Researcher: I have a target and a starting nanobody to improve against it. The target is a bacterial polyketide cyclase/dehydrase, possibly one domain of a longer protein.
Target: MKSYESSATINATPAQVWAVLTDGANWPNWDSGVTKVEGGIEPGAKIRVTSAASPDRTFPVKVTAMTPHSGMTFSGGMPLGLFRGVRTYTLSSTSDSVTEFRMREEYTGLMLPLIWKSMPDLQPSFDQFASGLKKRVEGGA
Starting nanobody: DVQLQESGGGLVQAGGSLRLSCAASGSINDFAILGWWRQAPGKEREFVARIVYQFGRNLADSVKGRFTISIDSAENTLALQMNRLKPEDTAVYYCFALKLKKYWGQGTQVTVSS

Folding the sequences together gives this model.
Amino acid sequence: MKSYESSATINATPAQVWAVLTDGANWPNWDSGVTKVEGGIEPGAKIRVTSAASPDRTFPVKVTAMTPHSGMTFSGGMPLGLFRGVRTYTLSSTSDSVTEFRMREEYTGLMLPLIWKSMPDLQPSFDQFASGLKKRVEGGA
Amino acid sequence: DVQLQESGGGLVQAGGSLRLSCAASGSINDFAILGWWRQAPGKEREFVARIVYQFGRNLADSVKGRFTISIDSAENTLALQMNRLKPEDTAVYYCFALKLKKYWGQGTQVTVSS
């Protein structure tokens, strides 16, 4: 299984982190690595995401699971099992005012060997999202 | 079943610019990898630039800073902007796409004169 993961310890409640994380329209306004989110992040929604890494393409993503203050899952990729990315955002409370944020994306599909071999290293962008979320939440945006 | 058609090749003086275009018969946004390879006379086909799904792009070291790869979704085309061209950039340039299999265009000649 091929994957990327990042995390951050955020000095805020899960509700405070969740409010920033699920406000997709404002992702471009902090260091998320995302330049546009079209549509609201809601259970079952189909949204479109544009990242700084691929600014000339938008990508349809489905919000497949969403548990307020706890986590959400996005699913995207190509049809017919050719390629799939499942991204999970997880919030867990370590104390009343501290949240552990984790973002993990797992890749599968018939074309994965060729796609994975050709991908640039995504670790910096995963780290950017986690660090950017932390800064946005802790800075009181 | 996918057809790729390159355009924009030609003769240009060293230091000049060219913009290559590649039209696809299907939606260009459906391809996992889109890119450009080139083949100079007597050499093997070599990688120039590619876009990998939503994850970013790679360019060969020899063209970094000079070439830019992009997608025009409205025109359904893949483009290669080539600036500060050198004689060693002379080659047939091939559009490449990956979906169910690898697809190649017919190629377009780029000739850079000194």
């Amino acid at each position: 299984m091929k994957s990327y993961e990042s995390s951050a310890t955020i000095n805020a409640t899960p509700a405070q982190v969740w409010a920033v994380l699920t406000d997709g329209a404002n992702w471009p306004n902090w260091d998320s690595g995302v330049t546009k989110v079209e549509g609201g992040i809601e259970p079952g929604a189909k949204i479109r995401v544009t990242s700084a890494a691929s600014p000339d393409r938008t990508f349809p993503v489905k919000v497949t699971a969403m548990t307020p203050h706890s986590g959400m899952t996005f699913s995207g990729g190509m049809p017919l099992g050719l390629f799939r990315g499942v991204r999970t955002y997880t919030l867990s409370s370590t104390s009343d005012s501290v949240t552990e944020f984790r973002m993990r994306e797992e890749y599968t599909g018939l074309m994965l060997p060729l796609i994975w071999k050709s991908m640039p290293d995504l670790q910096p962008s995963f780290d950017q999202f986690a660090s950017g979320l932390k800064k946005r939440v802790e800075g009181g945006a | 079943d996918v057809q790729l058609q390159e355009s924009g090749g030609g003769l240009v003086q060293a230091g000049g610019s060219l913009r290559l275009s590649c039209a696809a018969s299907g939606s260009i946004n459906d391809f996992a990898i889109l890119g450009w390879w080139r083949q100079a006379p007597g050499k093997e086909r070599e990688f120039v630039a590619r876009i990998v799904y939503q994850f970013g792009r790679n360019l060969a070291d020899s063209v970094k800073g000079r070439f830019t790869i992009s997608i025009d979704s409205a025109e359904n085309t893949l483009a290669l902007q080539m600036n500060r061209l050198k004689p060693e950039d002379t080659a047939v340039y091939y559009c490449f796409a990956l979906k169910l299999k690898k697809y190649w265009g017919q190629g377009t000649q780029v000739t850079v004169s000194s």
Both chains are numbered sequentially as shown, so antibody numbering schemes don't apply. What does the site look like?

Modeller: It is a largely greasy surface beside a polar loop. The target's M78, F83, Y107, M111, L114, I115, M119, P120 and L122 supply the nonpolar part, and its D56, R57 and F59 sit on the loop. In the starting nanobody, CDR2 does most of the work. The binder's F55 packs against target F83, Y107, M119 and L122, while its Y53 lies on F59, G77, M78 and F83. The binder's own R57 forms a salt bridge with target D56. CDR1 adds backbone hydrogen bonds to target R57, and CDR3 adds two leucines, L98 and L100. Every structure here is computed, and every effect on binding comes from a prediction model's scoring of the interface, not from measurement.

Researcher: Start with G56L, in CDR2. Does the binder bind the target better with that mutation?

Modeller: No, much worse, according to the prediction. G56 has only slight contact with target A53 and P120. With leucine there, the model no longer settles on a trustworthy arrangement of the two proteins, so there are no new contacts to read. The likely problem is bulk, since glycine has no side chain and leucine needs room. The starting design remains the running best.

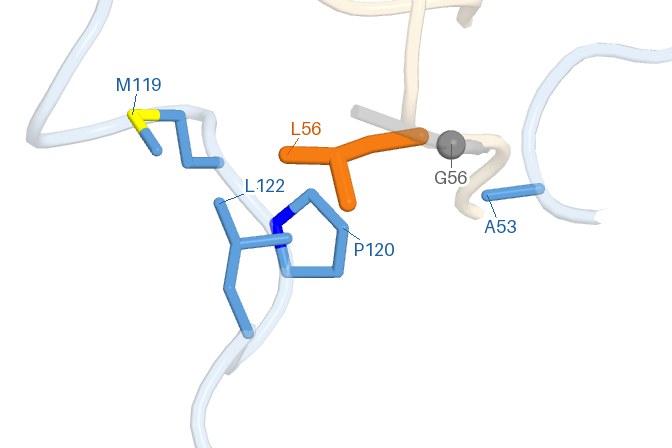
G56L laid onto the earlier design's pose, with the old residue gray, the new side chain orange and target residues A53, M119, P120 and L122 blue. Here and below, any dashes link polar atoms that lie close in one sampled model; the text goes by what most predictions agree on, which may be fewer bonds.

Researcher: Next is I28W, in CDR1. Is its effect on affinity positive, negative or null?

Modeller: Null, as predicted. I28 sits at the edge of the interface, lightly touching target R57, and W28 does the same. The larger aromatic ring finds no new partner. Elsewhere, the side chain of the binder's S73 loses its hydrogen bond to the backbone of target D56, with no clear predicted cost. The running best doesn't change.

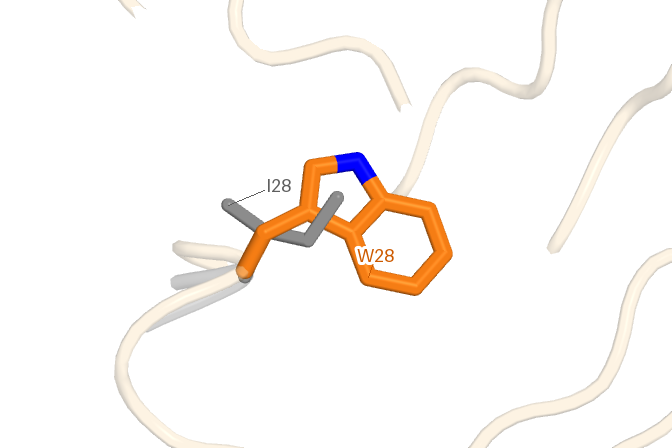
I28W in close-up, where no target residue is close enough to be drawn.

Researcher: Now V52Y, in the middle of CDR2. What happens to predicted affinity?

Modeller: Predicted affinity falls a long way. V52 packs against target S118, M119 and P120, a direct contact with the greasy part of the site. With tyrosine, the model finds no arrangement it can trust, so those contacts can't be compared. Tyrosine is much larger than valine and also brings a hydroxyl group, and either could be the trouble. The variant is dropped.

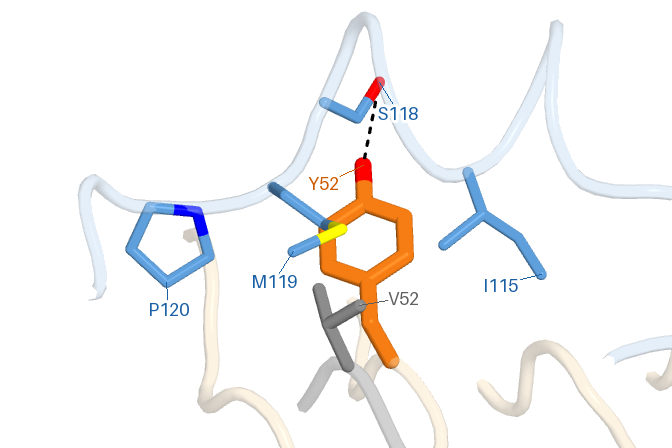
V52Y beside target residues I115, S118, M119 and P120.

Researcher: And V52F at the same position? Does the binder bind better with it?

Modeller: No, it is predicted to be much worse. Again the model can't place the complex with confidence, and valine's packing on target S118, M119 and P120 has no reliable replacement. Phenylalanine lacks tyrosine's hydroxyl, so the shared feature is a large aromatic ring. That makes size the likelier problem. V52 stays in the running best.

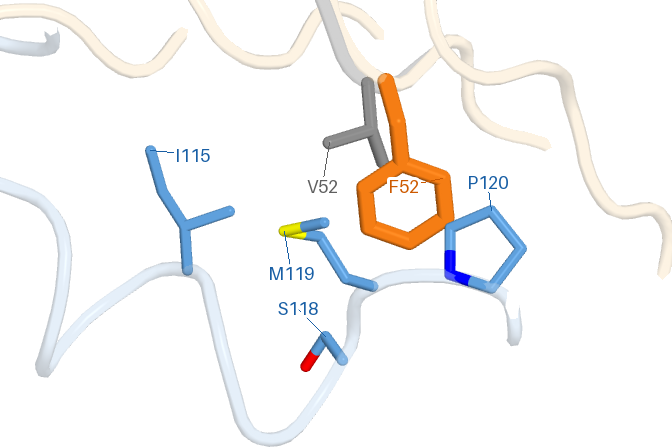
V52F beside target residues I115, S118, M119 and P120.

Researcher: Back to CDR1, with N29D. Is the effect on affinity positive, negative or null?

Modeller: Null, by the model's estimate. N29 reaches target R57 through a backbone hydrogen bond, and D29 keeps it. Aspartate's negative charge might be expected to favor the positive arginine, but no salt bridge appears. The S73 side chain again loses its bond to the backbone of target D56. The running best is still the starting design.

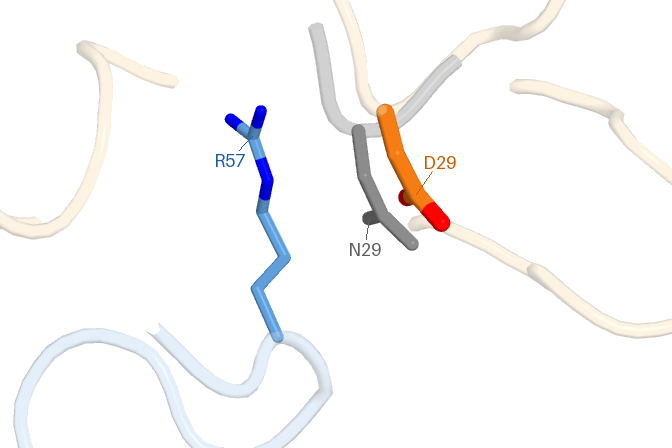
N29D beside target residue R57.

Researcher: Try A32P, also in CDR1. How does predicted affinity change?

Modeller: Predicted affinity rises. A32 packs on target M78 and I115. P32 keeps both, adds M111, and makes a backbone hydrogen bond to target R57. Nearby, the binder's V52 and F55 now also pack on I115, and the Q54 side chain bonds to the backbone of F59. A plausible reason is that proline offers more nonpolar surface than alanine to a greasy patch. The variant with P32 becomes the running best.

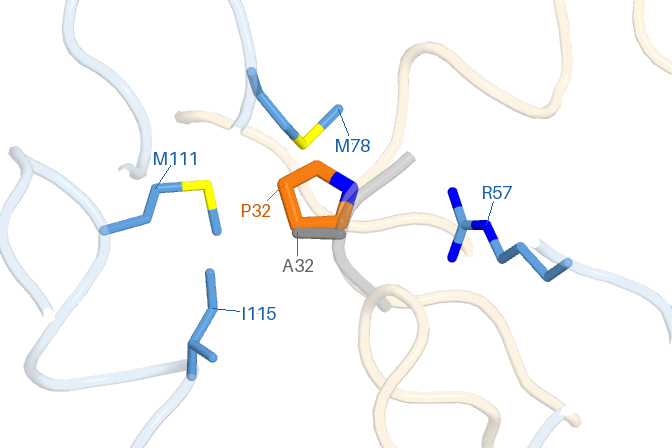
A32P beside target residues R57, M78, M111 and I115.

Researcher: With P32 in place, what about L34A? Does the binder bind better?

Modeller: No, much worse in the predictions. L34 only grazes target R57, and A34 has no steady contact with the target at all. The larger change is around it: P32 loses its backbone bond to R57, and Q54 loses its side-chain bond to the backbone of F59. Leucine's bulk may help hold the neighboring loops in place, which alanine is too small to do. L34 is kept.

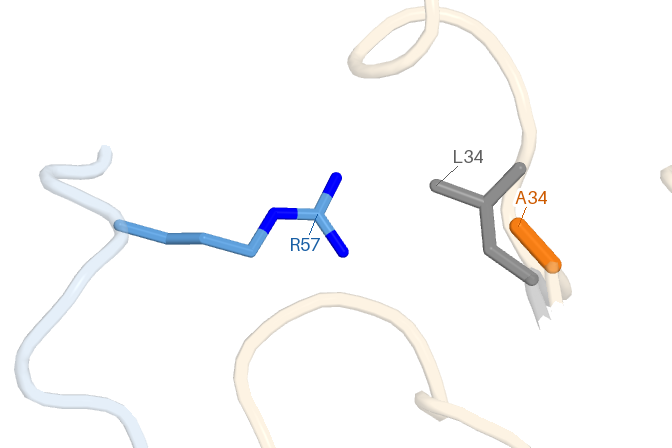
L34A beside target residue R57.

Researcher: Q54S shortens a polar side chain in CDR2. Positive, negative or null?

Modeller: Positive, as modelled. Q54 packs on target T58 and F59 and bonds to the backbone of F59. S54 keeps only the packing on F59. The listed contacts therefore shrink while the prediction improves, and they don't explain why. Serine's smaller size may simply suit this spot better. S54 joins P32 in the running best.

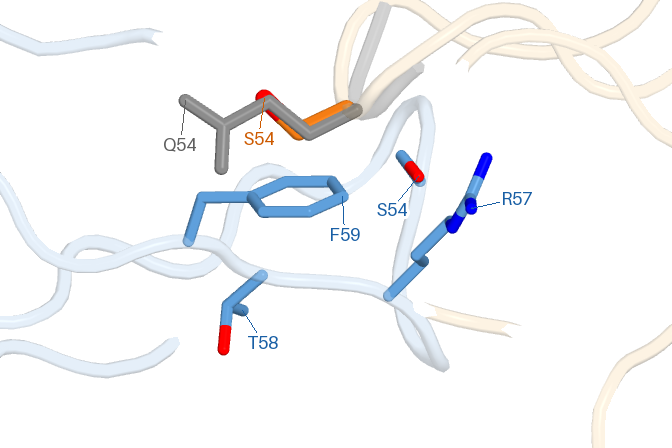
Q54S beside target residues S54, R57, T58 and F59.

Researcher: Next, I51D, which puts a charge in CDR2. What happens to predicted affinity?

Modeller: Predicted affinity falls, though less drastically than for the variants with no trusted pose. I51 barely meets target R57, whereas D51 forms a salt bridge with it. Against that gain, I28 loses its backbone bond to R57, N29 loses its hydrogen bond to R57, and I33 no longer packs on I115. The new charge pair apparently doesn't repay those losses. The running best keeps I51.

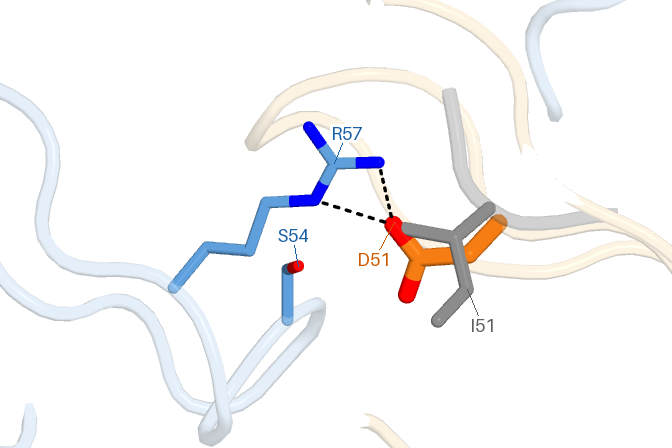
I51D beside target residues S54 and R57.

Researcher: Return to position 29 with N29F. Does the binder bind the target better?

Modeller: No, the model ranks it much worse. In the running best, the N29 side chain hydrogen-bonds to target R57. F29 packs on that arginine and bonds to it through its backbone, but the side-chain bond is gone. I28 and P32 also lose their backbone bonds to R57, and F55 loses its packing on P120. Phenylalanine is bulky and nonpolar, unlike the aspartate tolerated here earlier, which probably makes it a poor fit beside a charged residue. N29 stays.

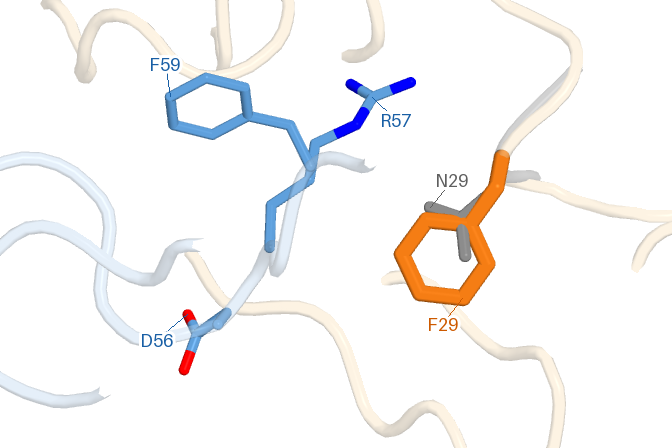
N29F beside target residues D56, R57 and F59.

Researcher: What about F55N, at the large aromatic in CDR2? Is the effect positive, negative or null?

Modeller: Negative, and the predicted drop is large. F55 packs on six target residues: F83, Y107, I115, M119, P120 and L122. With N55 the model gives no dependable pose. Asparagine is smaller and polar, so it is unlikely to replace a greasy ring against mostly nonpolar neighbors. F55 is retained.

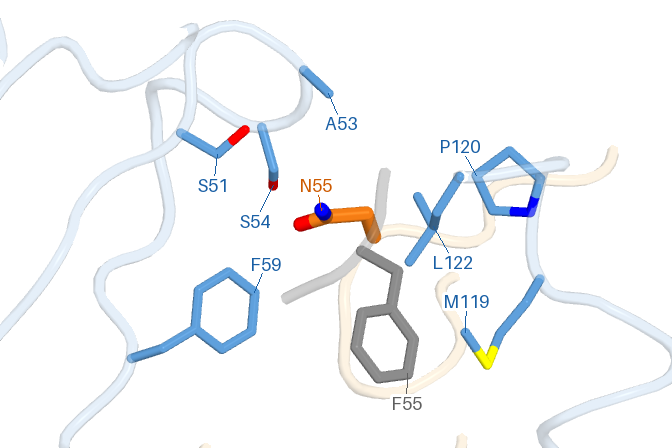
F55N beside target residues S51, A53, S54, F59, M119, P120 and L122.

Researcher: Then L34I, a gentler change at position 34. How does predicted affinity respond?

Modeller: Predicted affinity holds steady. I34 grazes target R57 just as L34 does, and N29 gains some packing on F59 without a clear predicted benefit. Isoleucine matches leucine in size and greasiness, which fits the idea that position 34 needs bulk that alanine lacks. With no gain, the running best keeps leucine.

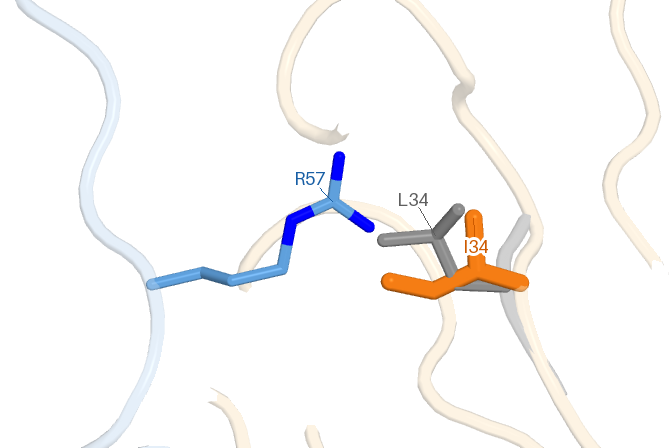
L34I beside target residue R57.

Researcher: N58V swaps a polar residue for a nonpolar one at the end of CDR2. Does the binder bind better?

Modeller: Yes, better, in the model's ranking. N58 only brushes target S118, M119 and P120, while V58 packs firmly on P120. The binder's R50 side chain also gains a hydrogen bond to the backbone of S118. Valine's nonpolar side chain probably suits a proline better than asparagine's polar one. V58 enters the running best, alongside P32 and S54.

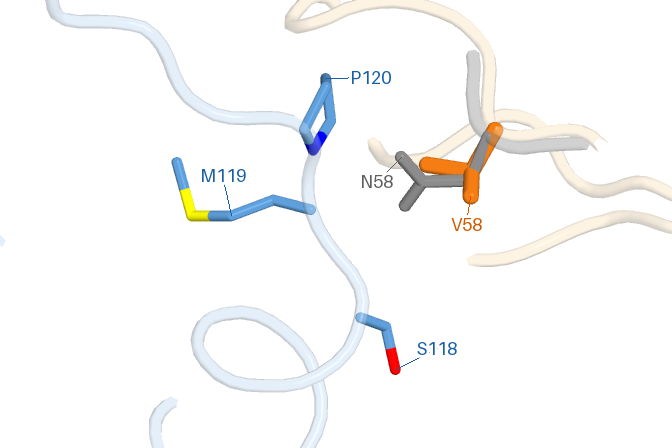
N58V beside target residues S118, M119 and P120.

Researcher: Now S54G, which removes the side chain at position 54. Positive, negative or null?

Modeller: Null, on the predicted ranking. S54 packs on target F59, and G54 leaves only faint contact with target S54, R57 and F59. Losing that packing costs nothing clear, so the serine side chain probably contributes little itself. This also agrees with a small residue being enough here. The running best keeps serine.

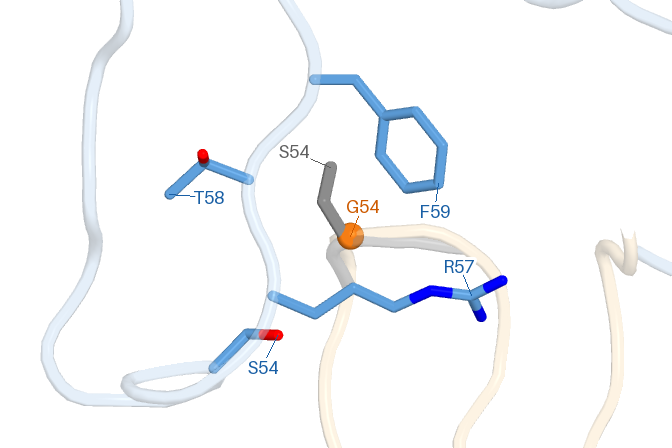
S54G beside target residues S54, R57, T58 and F59.

Researcher: F55Q tries a longer polar side chain than asparagine. What happens to predicted affinity?

Modeller: Predicted affinity falls sharply. This time there is a pose to read: Q55 still packs on target M119 and L122, but F83, Y107, I115 and P120 are lost. Glutamine has the length to reach part of the patch, yet it is polar and lacks the broad aromatic face that phenylalanine offers. F55 stays.

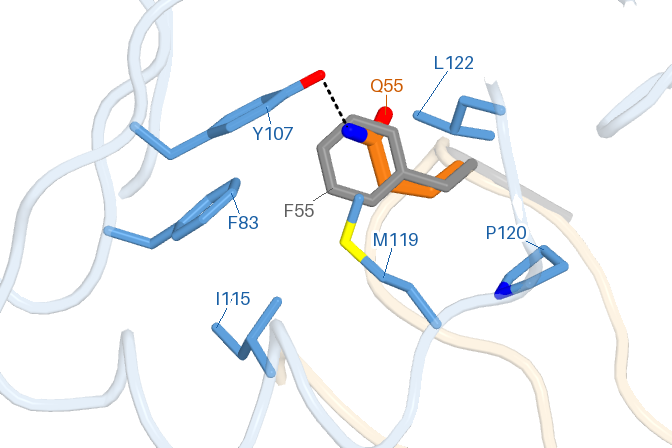
F55Q beside target residues F83, Y107, I115, M119, P120 and L122.

Researcher: And D30N, in CDR1, which removes a negative charge. Does the binder bind better?

Modeller: No, about the same, as far as the model can tell. D30 hardly meets target M78, and N30 is no different. The binder's S54 gains a backbone hydrogen bond to the target's own S54, without a clear predicted gain. Since M78 is uncharged, losing the charge may matter little. The running best is unchanged.

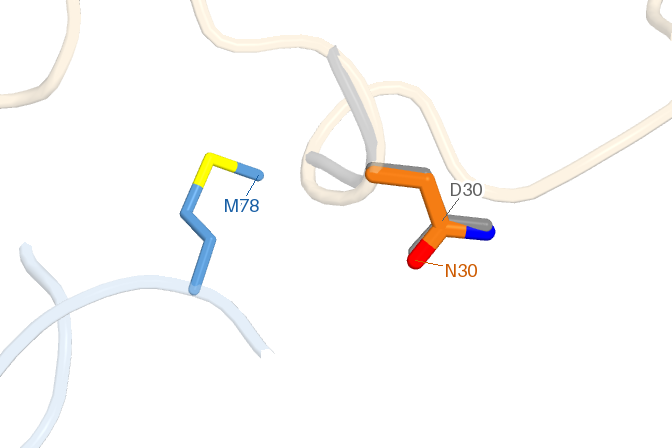
D30N beside target residue M78.

Researcher: So which design stands as the overall best, and how does it compare with the start?

Modeller: It is the variant carrying A32P + Q54S + N58V, predicted to be far better than the starting design, with a confident modelled interface. Whether it really binds is unknown.
Final design: DVQLQESGGGLVQAGGSLRLSCAASGSINDFPILGWWRQAPGKEREFVARIVYSFGRVLADSVKGRFTISIDSAENTLALQMNRLKPEDTAVYYCFALKLKKYWGQGTQVTVSS

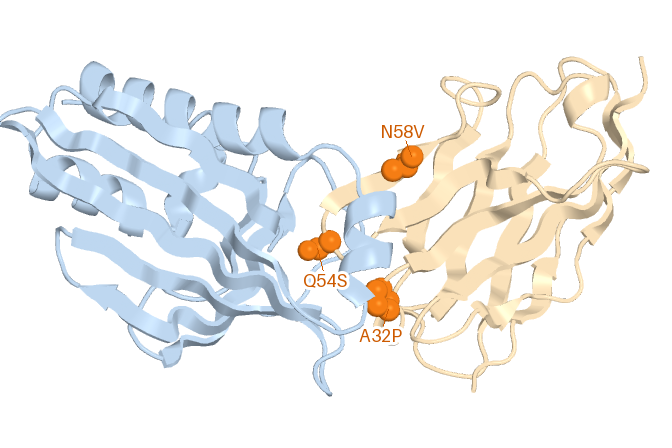
The whole final complex, with the target pale blue, the binder pale orange and the side chains that differ from the start shown as orange spheres.

Researcher: What does this target want from a binder?

Modeller: The predictions favor a greasy, closely fitted CDR2 supported by CDR1. At position 55, keep a large aromatic: phenylalanine covers the patch from F83 to L122, and both polar replacements fare much worse. At 52, keep valine, because the two larger aromatics lose the confident pose. At 56, glycine is the safe choice, with leucine the only alternative tried. At 58, a modest nonpolar side chain suits P120.

Position 54 favors something small. Serine beats glutamine and glycine matches serine, though the contacts don't say why. In CDR1, proline at 32 adds nonpolar contact near M78, M111 and I115. Position 34 needs a bulky aliphatic, leucine or isoleucine, even though it hardly touches the target. Position 29 accepts asparagine or aspartate near target R57, but not phenylalanine.

Y53 and the binder's R57 also make prominent contacts, the latter a salt bridge with target D56. Neither was varied, so their importance is inferred from the pose alone. Avoid bulk at 52 and 56, polar substitutes at 55, and a new charge at 51: a salt bridge there comes with the loss of neighboring contacts and a worse prediction.